Target, a barstar (barnase inhibitor) domain-containing protein from Streptomyces: MTGTTYVVRLDGREMGDTDAVFLQFYDRLKLPDYFGWNWNALFDCLRDLHWLPAEHYVLVIEAADEILPGDPAGQRLLFGTLVRAGRRWSRTRRSDGIDLSRLVIVMTCAAASVPDLRQHLRACWDAEGDG

Starting design, an 80-residue minibinder: DLFVAYENGIVLAFRQEDEDIDPDHFPDEPVLYARRLSQSGNRYKLLLVSVVDGEIKISQVVARKKADGKMEILSREDLQ

Co-folded model of the target and the binder:
């Protein structure tokens, strides 16, 4: 499936707890029946996406400043999972060995929330290794 | 790898390739991320992440690279 771009939109307002986070990913990314409903399972699905074959993926997370309110540990787990998956895509050849697919993550938020979100994401970005 | 904060959000891009196009080459709108999907001469098919009226817009565009290096968007398909 060359030349295809898949855009998926998630809403941080519907991510009020960890189960709600997994449910939104499950529904919007059509996660397979073997999804294990934990953070490692989410990572395994995000780095694979074989059921959504495309050359490029864009994951839009709207209202990212409203994700997992009052749960900074959960936020770190989610953001770390996203960074780890994205880095895996950037460094892993596909099984066919021809092309690397790209994952772009776009997070929107209220303007007043950008500095805190940036700092939080930067910390997760710096803390995650090569995946 | 790309980590760009803008007025209402952040873009994370995880591929550092020659396919990336300088966002400053798009004078008609604030572009956050532009990636070449294919090219024929001065005509480019691009994945574009831009901001229009304060909202993130994701689109595929056909653009022509002008003599001054700026990109002229010829057609656009918005992606949901």
């Amino acid at each position: 499936m060359t030349g295809t771009t898949y855009v998926v939109r998630l809403d941080g307002r519907e991510m009020g707890d960890t189960d709600a986070v997994f449910l939104q990913f499950y529904d919007r990314l059509k996660l397979p029946d073997y999804f294990g409903w934990n953070w490692n399972a989410l990572f395994d699905c995000l780095r694979d996406l074989h059921w959504l074959p495309a050359e490029h993926y864009v994951l839009v997370i709207e209202a990212a400043d409203e994700i997992l309110p009052g749960d900074p540990a959960g936020q770190r787990l989610l953001f770390g999972t996203l960074v780890r998956a994205g880095r895996r895509w950037s460094r892993t050849r596909r099984s066919d060995g021809i092309d690397l697919s790209r994952l772009v993550i776009v997070m929107t938020c209220a303007a007043a929330s950008v500095p805190d979100l940036r700092q939080h994401l930067r910390a997760c970005w710096d803390a995650e290794g090569d995946g | 790898d790309l980590f760009v904060a803008y007025e209402n959000g952040i873009v994370l891009a995880f591929r550092q390739e020659d396919e990336d196009i300088d966002p400053d080459h798009f004078p008609d709108e604030p572009v956050l991320y532009a990636r070449r999907l294919s090219q024929s001469g001065n005509r480019y098919k691009l994945l574009l992440v831009s901001v229009v009226d304060g909202e993130i817009k994701i689109s595929q565009v056909v653009a022509r690279k002008k003599a001054d290096g700026k990109m002229e968007i010829l057609s656009r398909e918005d992606l949901q």

The site combines a sheet edge with neighboring helices. The binder's second strand pairs with the target strand running from Ile105 to Cys109, its side chains reaching toward target Val83, Leu117, Leu121 and Trp125. Other binder strands cover the sheet's face at target Val7, Val58, Val104 and Val106.

All structures and outcomes here are computed predictions, untested by experiment. Each trial makes its swaps in the working design, the best binder so far, and they carry forward only where stated. Because swaps come in groups, their individual effects remain uncertain.

Trial 1 puts glutamine in place of Arg35 and lysine in place of Gln60. The old arginine hydrogen-bonds to target His56 and lies against target Arg102, while the old glutamine hydrogen-bonds to target Thr5. Is this version a better binder than the starting design?

Prediction: Yes, it is the better binder, and both swaps are kept. Binder Gln35 hydrogen-bonds to target His56 and the Ser101 backbone, and the lysine reaches the backbone of target Gly3. Relieving repulsion between the arginines may contribute.

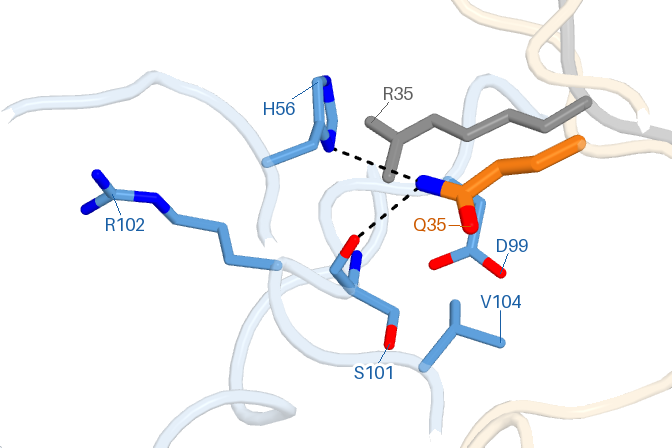
Glutamine (orange) in place of Arg35 (gray), with target His56, Ser101 and Arg102 in blue. The close-ups each come from a single predicted structure, whose polar contacts are dashed; the text goes by what most predictions agree on, which may be fewer bonds.

Trial 2 has proline in place of Leu2, leucine in place of Phe3 and alanine in place of Arg15. Leu2 has no lasting contact, Phe3 meets target Leu121, Arg122 and Trp125, and Arg15 meets target Asp99 and Ser101. After these swaps, how well does the design bind?

Prediction: Probably better than before, so all three carry forward. The proline takes over target Trp125, the leucine retains target Leu121 and Arg122, and the alanine makes little contact. Binder Asp1 trades target Trp125 for a salt bridge with Arg118, suggesting a better fit along this helix.

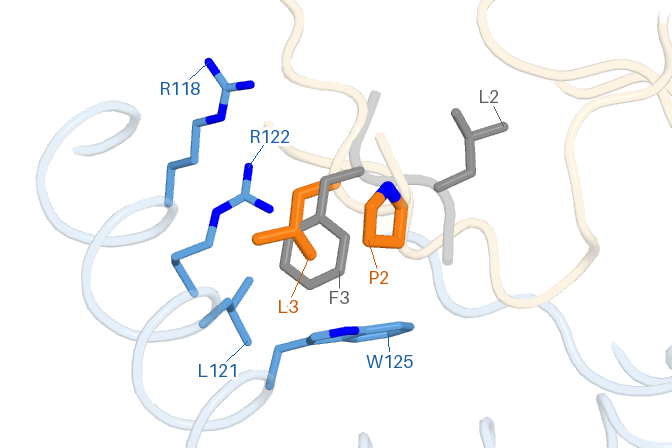
Leucine in place of Phe3 and proline in place of Leu2, with target Arg118, Leu121, Arg122 and Trp125.

Trial 3 brings glutamine in place of Tyr6, methionine in place of Phe14 and valine in place of Ile56. Tyr6 only grazes the target, Phe14 sits among target Val83, Gly86, Arg87, Ile105 and Trp125, and Ile56 touches target Val106. Is this variant stronger or weaker than the working design?

Prediction: A weaker binder. Methionine reaches target Leu82 but leaves Gly86 and Arg87, and backbone bonds to target Met107 and Cys109 are lost. Both the missing ring and the looser strand pairing could matter.

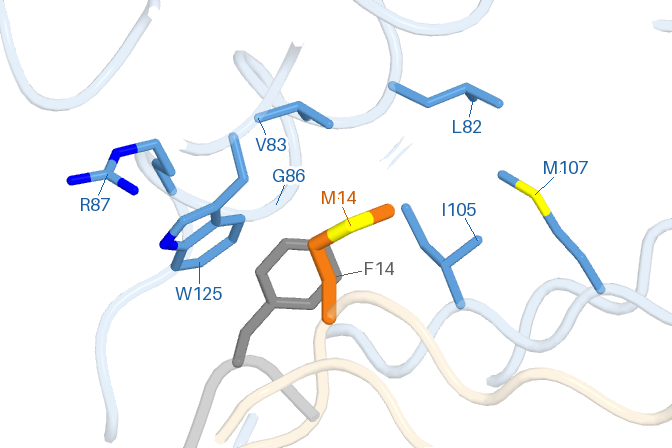
Methionine in place of Phe14, with target Leu82, Val83, Ile105 and Trp125.

Trial 4 sets histidine in place of Tyr6, which skims target Met107, Thr108 and Val114, and leucine in place of Ile56, which rests on target Val106. Is this a better binder than the working design?

Prediction: No, it is a poorer one. Leucine keeps the contact, but binder Gly9 and Val11 take over the backbone bonds of Asn8 and Ile10. This one-residue slip in pairing may be the cost, though its cause is unclear.

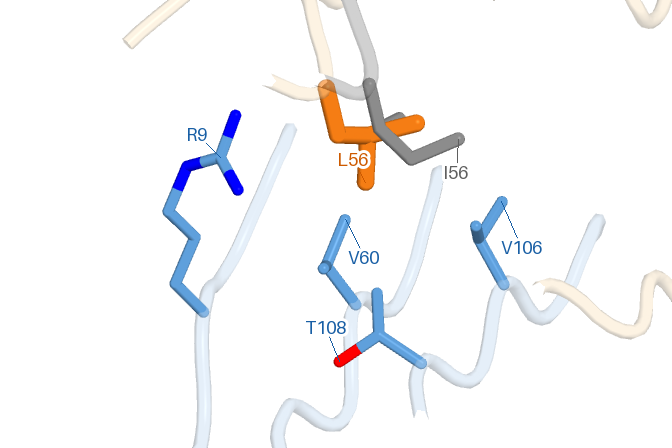
Leucine in place of Ile56, with target Val60, Val106 and Thr108.

Trial 5 uses arginine in place of Gln35, which hydrogen-bonds to target Ser101, and valine in place of Ile58, which covers target Val7, Val58 and Val60. How well does the design bind afterward?

Prediction: Probably much less well. The arginine hydrogen-bonds to target His56 and Ser101, but the shorter valine misses target Val60. The binder also shifts, losing its original pairing with target Met107 and Cys109 and its salt bridge to Arg118, which likely outweighs any gain.

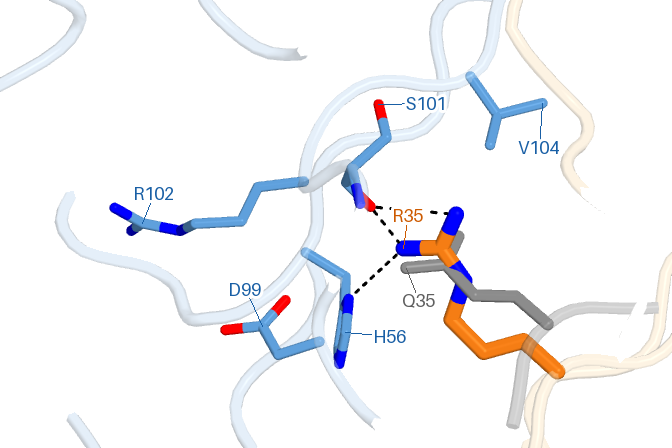
Arginine in place of Gln35, with target His56, Ser101 and Arg102.

Trial 6 alters the third strand, with arginine in place of Tyr33 and tyrosine in place of Gln35. The old residues contact target Val104 and Ser101, respectively. Which describes the variant better, stronger or weaker?

Prediction: Weaker. The arginine finds no steady partner, and the new tyrosine leans on target Ser101 and Val104 without the hydrogen bond. Moving the ring along the strand apparently fails to replace the original arrangement.

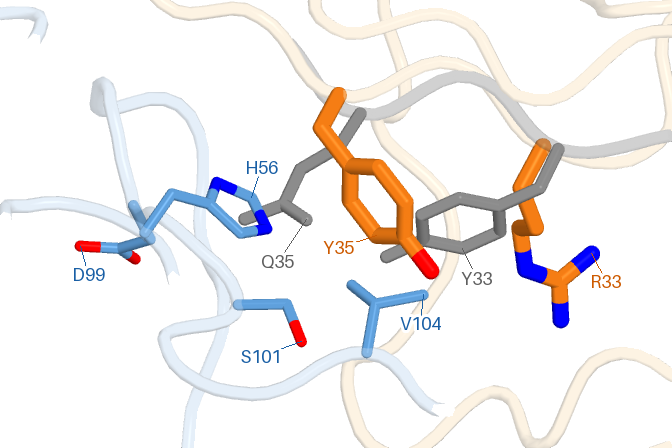
Tyrosine in place of Gln35 and arginine in place of Tyr33, with target Ser101 and Val104.

Trial 7 has valine in place of Leu12, serine in place of Leu37 and methionine in place of Ile56. Leu12 pairs with target Ile105 and touches Met107 and Leu121; the others meet target His56 and Val106, respectively. Does this version improve on the working design?

Prediction: No, it binds more poorly. Valine now lies on target Val106, the strand pairing slips by a residue, and serine and methionine make only glancing contact. Lost hydrophobic packing plausibly lets the strand slide.

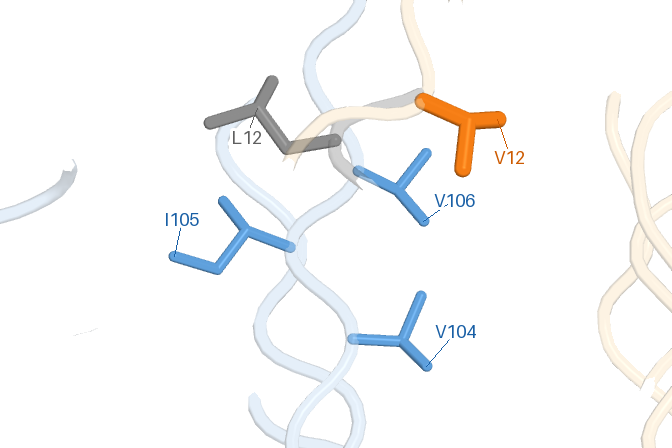
Valine in place of Leu12, with the old binder overlaid on the new pose beside target Val104, Ile105 and Val106.

Trial 8 puts leucine in place of Ile10, which nestles against target Leu117, Arg118 and Leu121, and histidine in place of Leu79, which touches target Thr5 and Val7. How well does this version bind?

Prediction: Probably less well than before. Leucine preserves the backbone pairing but loses target Leu121, while histidine keeps the same neighbors. Altered branching, or a more polar group on the sheet, may be responsible.

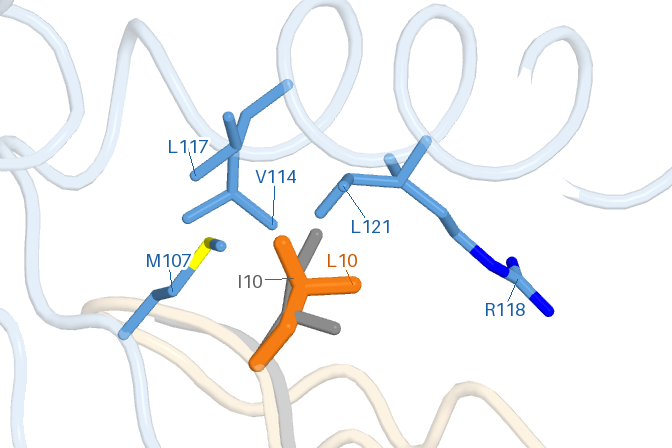
Leucine in place of Ile10, with target Leu117, Arg118 and Leu121.

Trial 9 combines methionine in place of Leu12, arginine in place of Gln16 and arginine in place of Gln35. Leu12 contacts target Ile105, Met107 and Leu121, Gln16 has no regular partner, and Gln35 bonds to target Ser101. Is the result a stronger binder or a weaker one?

Prediction: A far weaker one. Methionine exchanges target Met107 for Val83, binder Arg35 lacks the hydrogen bond, and binder Arg16 approaches target Arg93. Extra positive charge probably suits this arginine-bearing region badly.

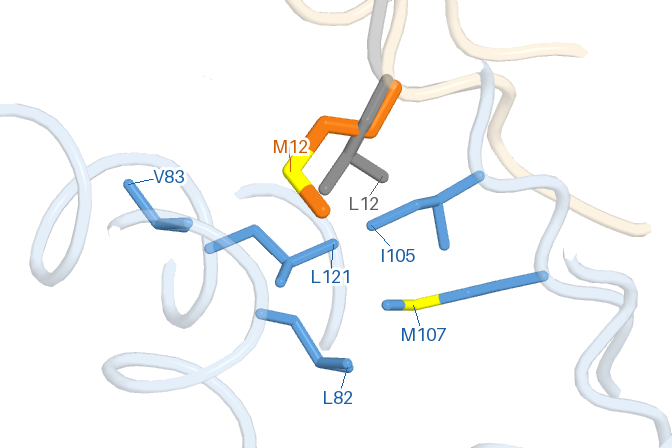
Methionine in place of Leu12, with target Val83, Ile105, Met107 and Leu121.

Trial 10 brings threonine in place of Gly9, which brushes the target strand around Thr108, and leucine in place of Asp20, a loop residue without steady target contact. Is this version the better binder?

Prediction: Yes, and both swaps join the working design. Neither new side chain makes firm contact, although binder Leu3 gains target Arg118 and binder Ile10 gains target Val114. Threonine favors strands more than glycine does and may steady the pairing, but the contacts do not settle the reason.

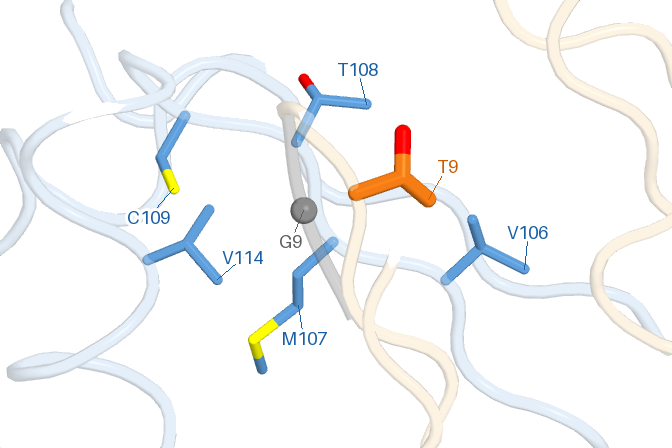
Threonine in place of Gly9, with target Met107, Thr108 and Val114.

Trial 11 sets aspartate in place of Glu19 and aspartate in place of Ser40. Glu19 touches target Leu100 and hydrogen-bonds to Ser101, whereas Ser40 has no stable contact. After these swaps, how well does the design bind?

Prediction: Probably less well. Binder Asp19 bonds instead to the backbone of target Asp99, bringing negative charges together, and binder Asp18 loses its salt bridge to target Arg91. Glutamate's extra reach seems useful here.

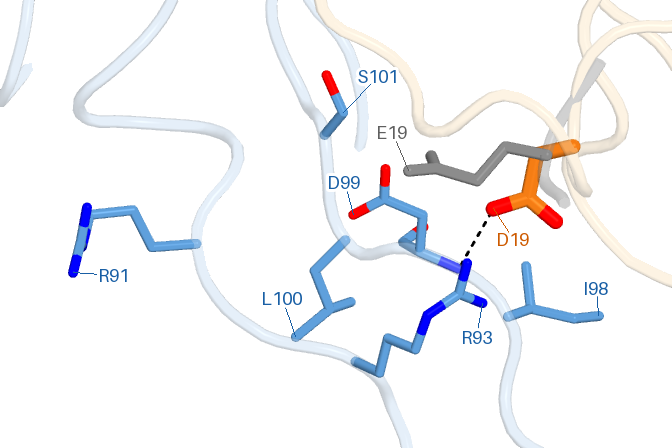
Aspartate in place of Glu19, with target Arg91, Asp99, Leu100 and Ser101.

Trial 12 uses leucine in place of Asn8, whose backbone pairs with target Cys109, and glutamate in place of Ile58, which lies on target Val7 and Val58. Is this variant stronger or weaker?

Prediction: Much weaker. Leucine keeps the pairing and adds target Ala111, while glutamate forms a salt bridge with target Arg9 and touches Val60. The likely penalty is putting a charge on a hydrophobic patch, which a salt bridge need not repay.

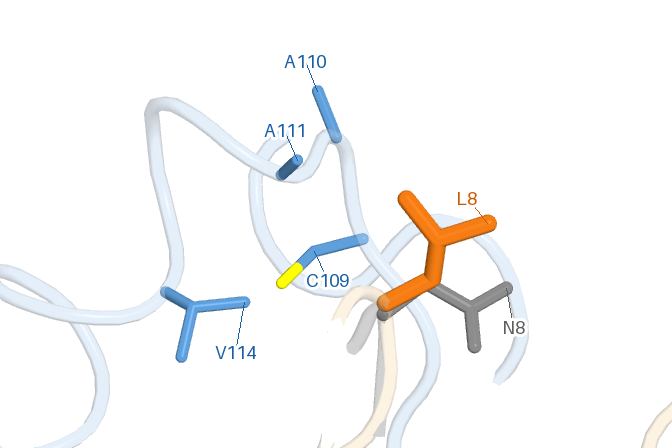
Leucine in place of Asn8, with target Cys109, Ala111 and Val114.

Trial 13 has valine in place of Glu7, which grazes target Ala111 and Val114, and serine in place of Phe14, which fills the pocket between target Val83 and Trp125. Is this a better binder than the working design?

Prediction: No, a poorer one. Valine stays peripheral. Serine hydrogen-bonds to the backbone of target Gly86 but gives up Val83, Arg87, Ile105 and Trp125, so it probably leaves the pocket underfilled.

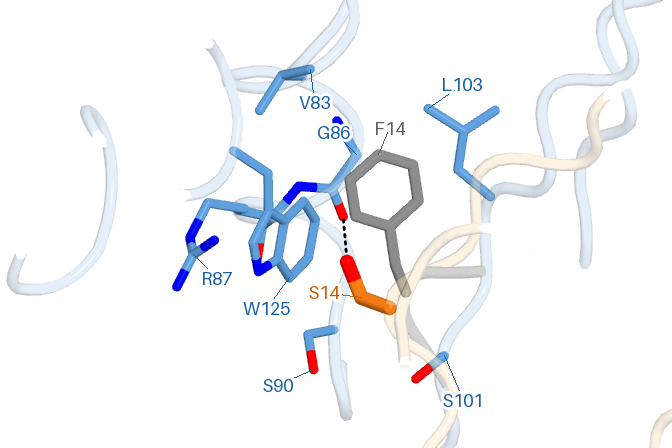
Serine in place of Phe14, with target Val83, Gly86, Ser90 and Trp125.

Trial 14 puts isoleucine in place of Leu3, which meets target Arg118, Leu121 and Arg122, and glycine in place of Phe14, in the pocket beside target Trp125. How well does the design bind now?

Prediction: Probably far less well. Isoleucine loses target Arg118, and glycine scarcely reaches target Gly86 and Ser90. Removing the side chain likely both empties the pocket and loosens the binder's loop, which also lets go of target Arg91.

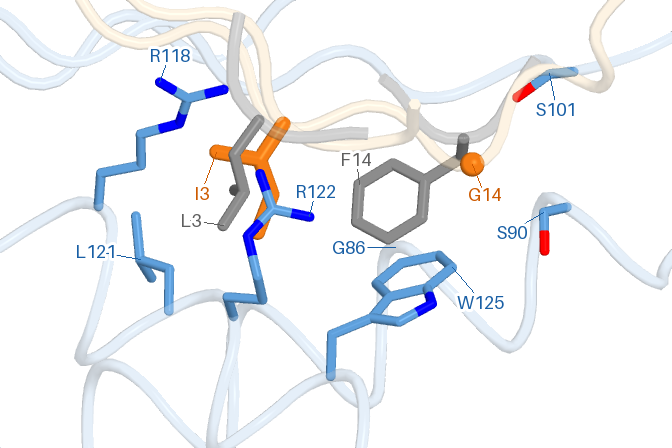
Glycine in place of Phe14 and isoleucine in place of Leu3, with target Gly86, Ser90, Arg118 and Trp125.

Trial 15 combines tryptophan in place of Ala13, tryptophan in place of Glu19 and glutamate in place of Gln80. Ala13 and Gln80 touch the target only lightly, while Glu19 hydrogen-bonds to target Ser101. Which fits this variant, stronger or weaker?

Prediction: Weaker by a wide margin. Binder Trp13 adds little, and Trp19 lies on target Ile98 and Asp99. Losing the bonds to target Ser101 may outweigh a new backbone bond between binder Glu80 and target Arg9.

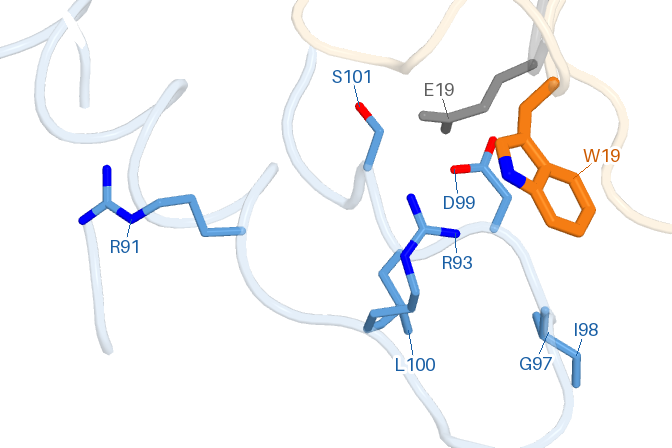
Tryptophan in place of Glu19, with target Ile98, Asp99 and Ser101.

Trial 16 brings proline in place of Asn8, methionine in place of Phe14 and lysine in place of Arg36. Asn8 pairs with target Cys109, Phe14 occupies its pocket, and Arg36 skims target Leu100. Does this version bind better?

Prediction: No, it is much poorer. Proline retains the pairing, but methionine misses target Ile105, lysine has no steady partner, and binder Asp1 and Leu3 release target Arg118. These losses may add up.

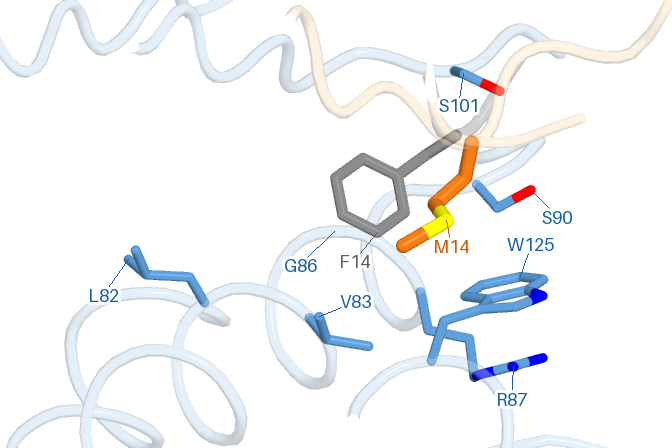
Methionine in place of Phe14, with target Val83, Arg87, Ser90 and Trp125.

Trial 17 has phenylalanine in place of Leu12, arginine in place of Phe14 and asparagine in place of Gln16. Leu12 and Phe14 both touch target Ile105, and Gln16 rests on target Arg91. How well does the resulting design bind?

Prediction: Probably much less well. The new phenylalanine adds target Leu82 and Val83, and asparagine keeps its neighbor. The arginine, however, sits near target Arg87, where repulsion and poorer pocket filling are plausible costs.

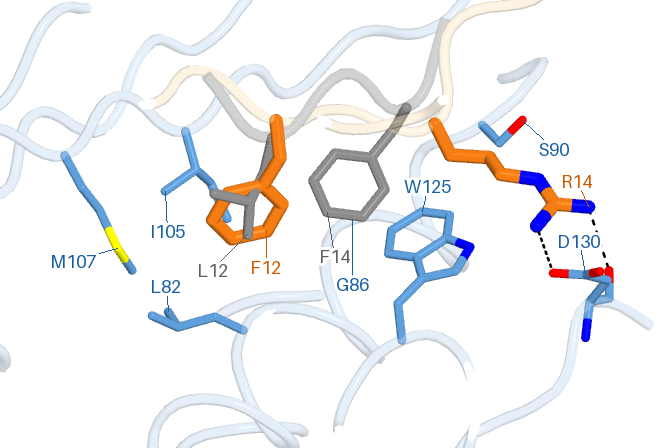
Arginine in place of Phe14 and phenylalanine in place of Leu12, with target Leu82, Ser90, Ile105 and Trp125.

Trial 18 sets leucine in place of Thr9, which brushes the target's edge strand, and serine in place of Phe14, whose ring contacts target Val83, Ile105 and Trp125. Is this a stronger binder or a weaker one?

Prediction: A far weaker one. Leucine gains target Thr108 and serine hydrogen-bonds to target Leu103, but binder Leu12 leaves target Met107 and Leu121. New polar bonds again seem a poor substitute for the ring.

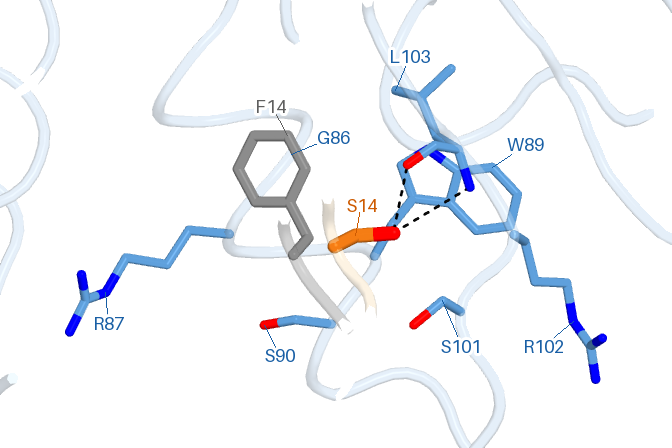
Serine in place of Phe14, with target Gly86, Trp89, Ser90 and Leu103.

Trial 19 uses arginine in place of Leu3, which lies along target Arg118, Leu121 and Arg122, and serine in place of Asp18, which forms a salt bridge with target Arg91. Is this version better than the working design?

Prediction: No, it is a poorer binder. The arginine hardly reaches target Arg118, serine has no lasting contact, and binder Asp1 loses its bridge to target Arg118. Both swaps make the binder more positive, probably a drawback beside these arginines.

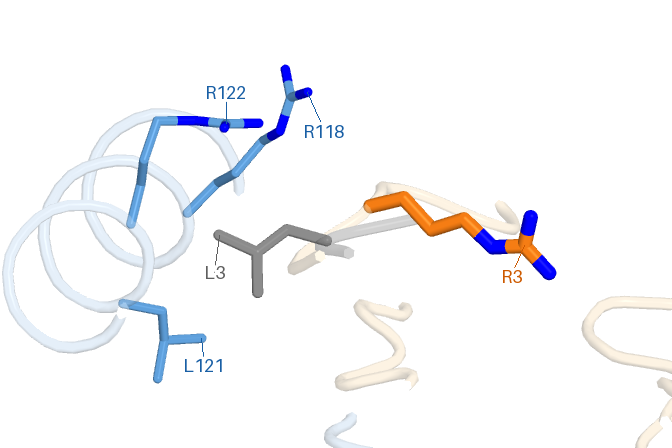
Arginine in place of Leu3, with target Arg118, Leu121 and Arg122.

The best design overall comes from trial 10 and carries Pro2, Leu3, Thr9, Ala15, Leu20, Gln35 and Lys60 from trials 1, 2 and 10. It is predicted to bind far better than the start, with a confidently modelled interface.

Final design: DPLVAYENTIVLAFAQEDELIDPDHFPDEPVLYAQRLSQSGNRYKLLLVSVVDGEIKISKVVARKKADGKMEILSREDLQ

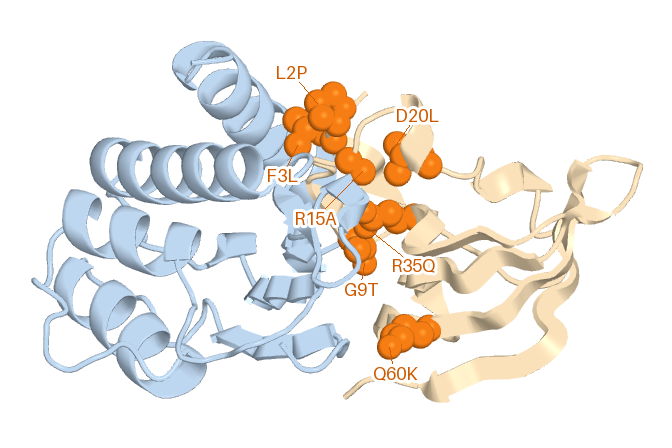
The whole final complex, with the target pale blue, the binder pale orange and side chains that differ from the start as orange spheres.

The predictions favor a binder that extends the target's sheet, with the backbones of binder residues 8, 10 and 12 paired to target Cys109, Met107 and Ile105. Beside this pairing they favor well-fitted hydrophobic side chains: binder Ile10 and Leu12 toward target Leu121, and Phe14 between target Val83 and Trp125. Every design lacking that ring fares worse, though each has other swaps too. On the sheet's face, binder Tyr33, Ile56 and Ile58 cover target valines, while binder Pro2 and Leu3 fit the helix bearing target Trp125.

Around this core, the predictions favor acidic or neutral polar groups: binder Asp1 by target Arg118 and Arg122, binder Asp18 by target Arg91, and binder Glu19 and Gln35 bonded to target Ser101. They disfavor adding arginine near the target's own arginines, placing charge on its valine patch, removing the ring at binder position 14, and letting the paired strand slip out of register.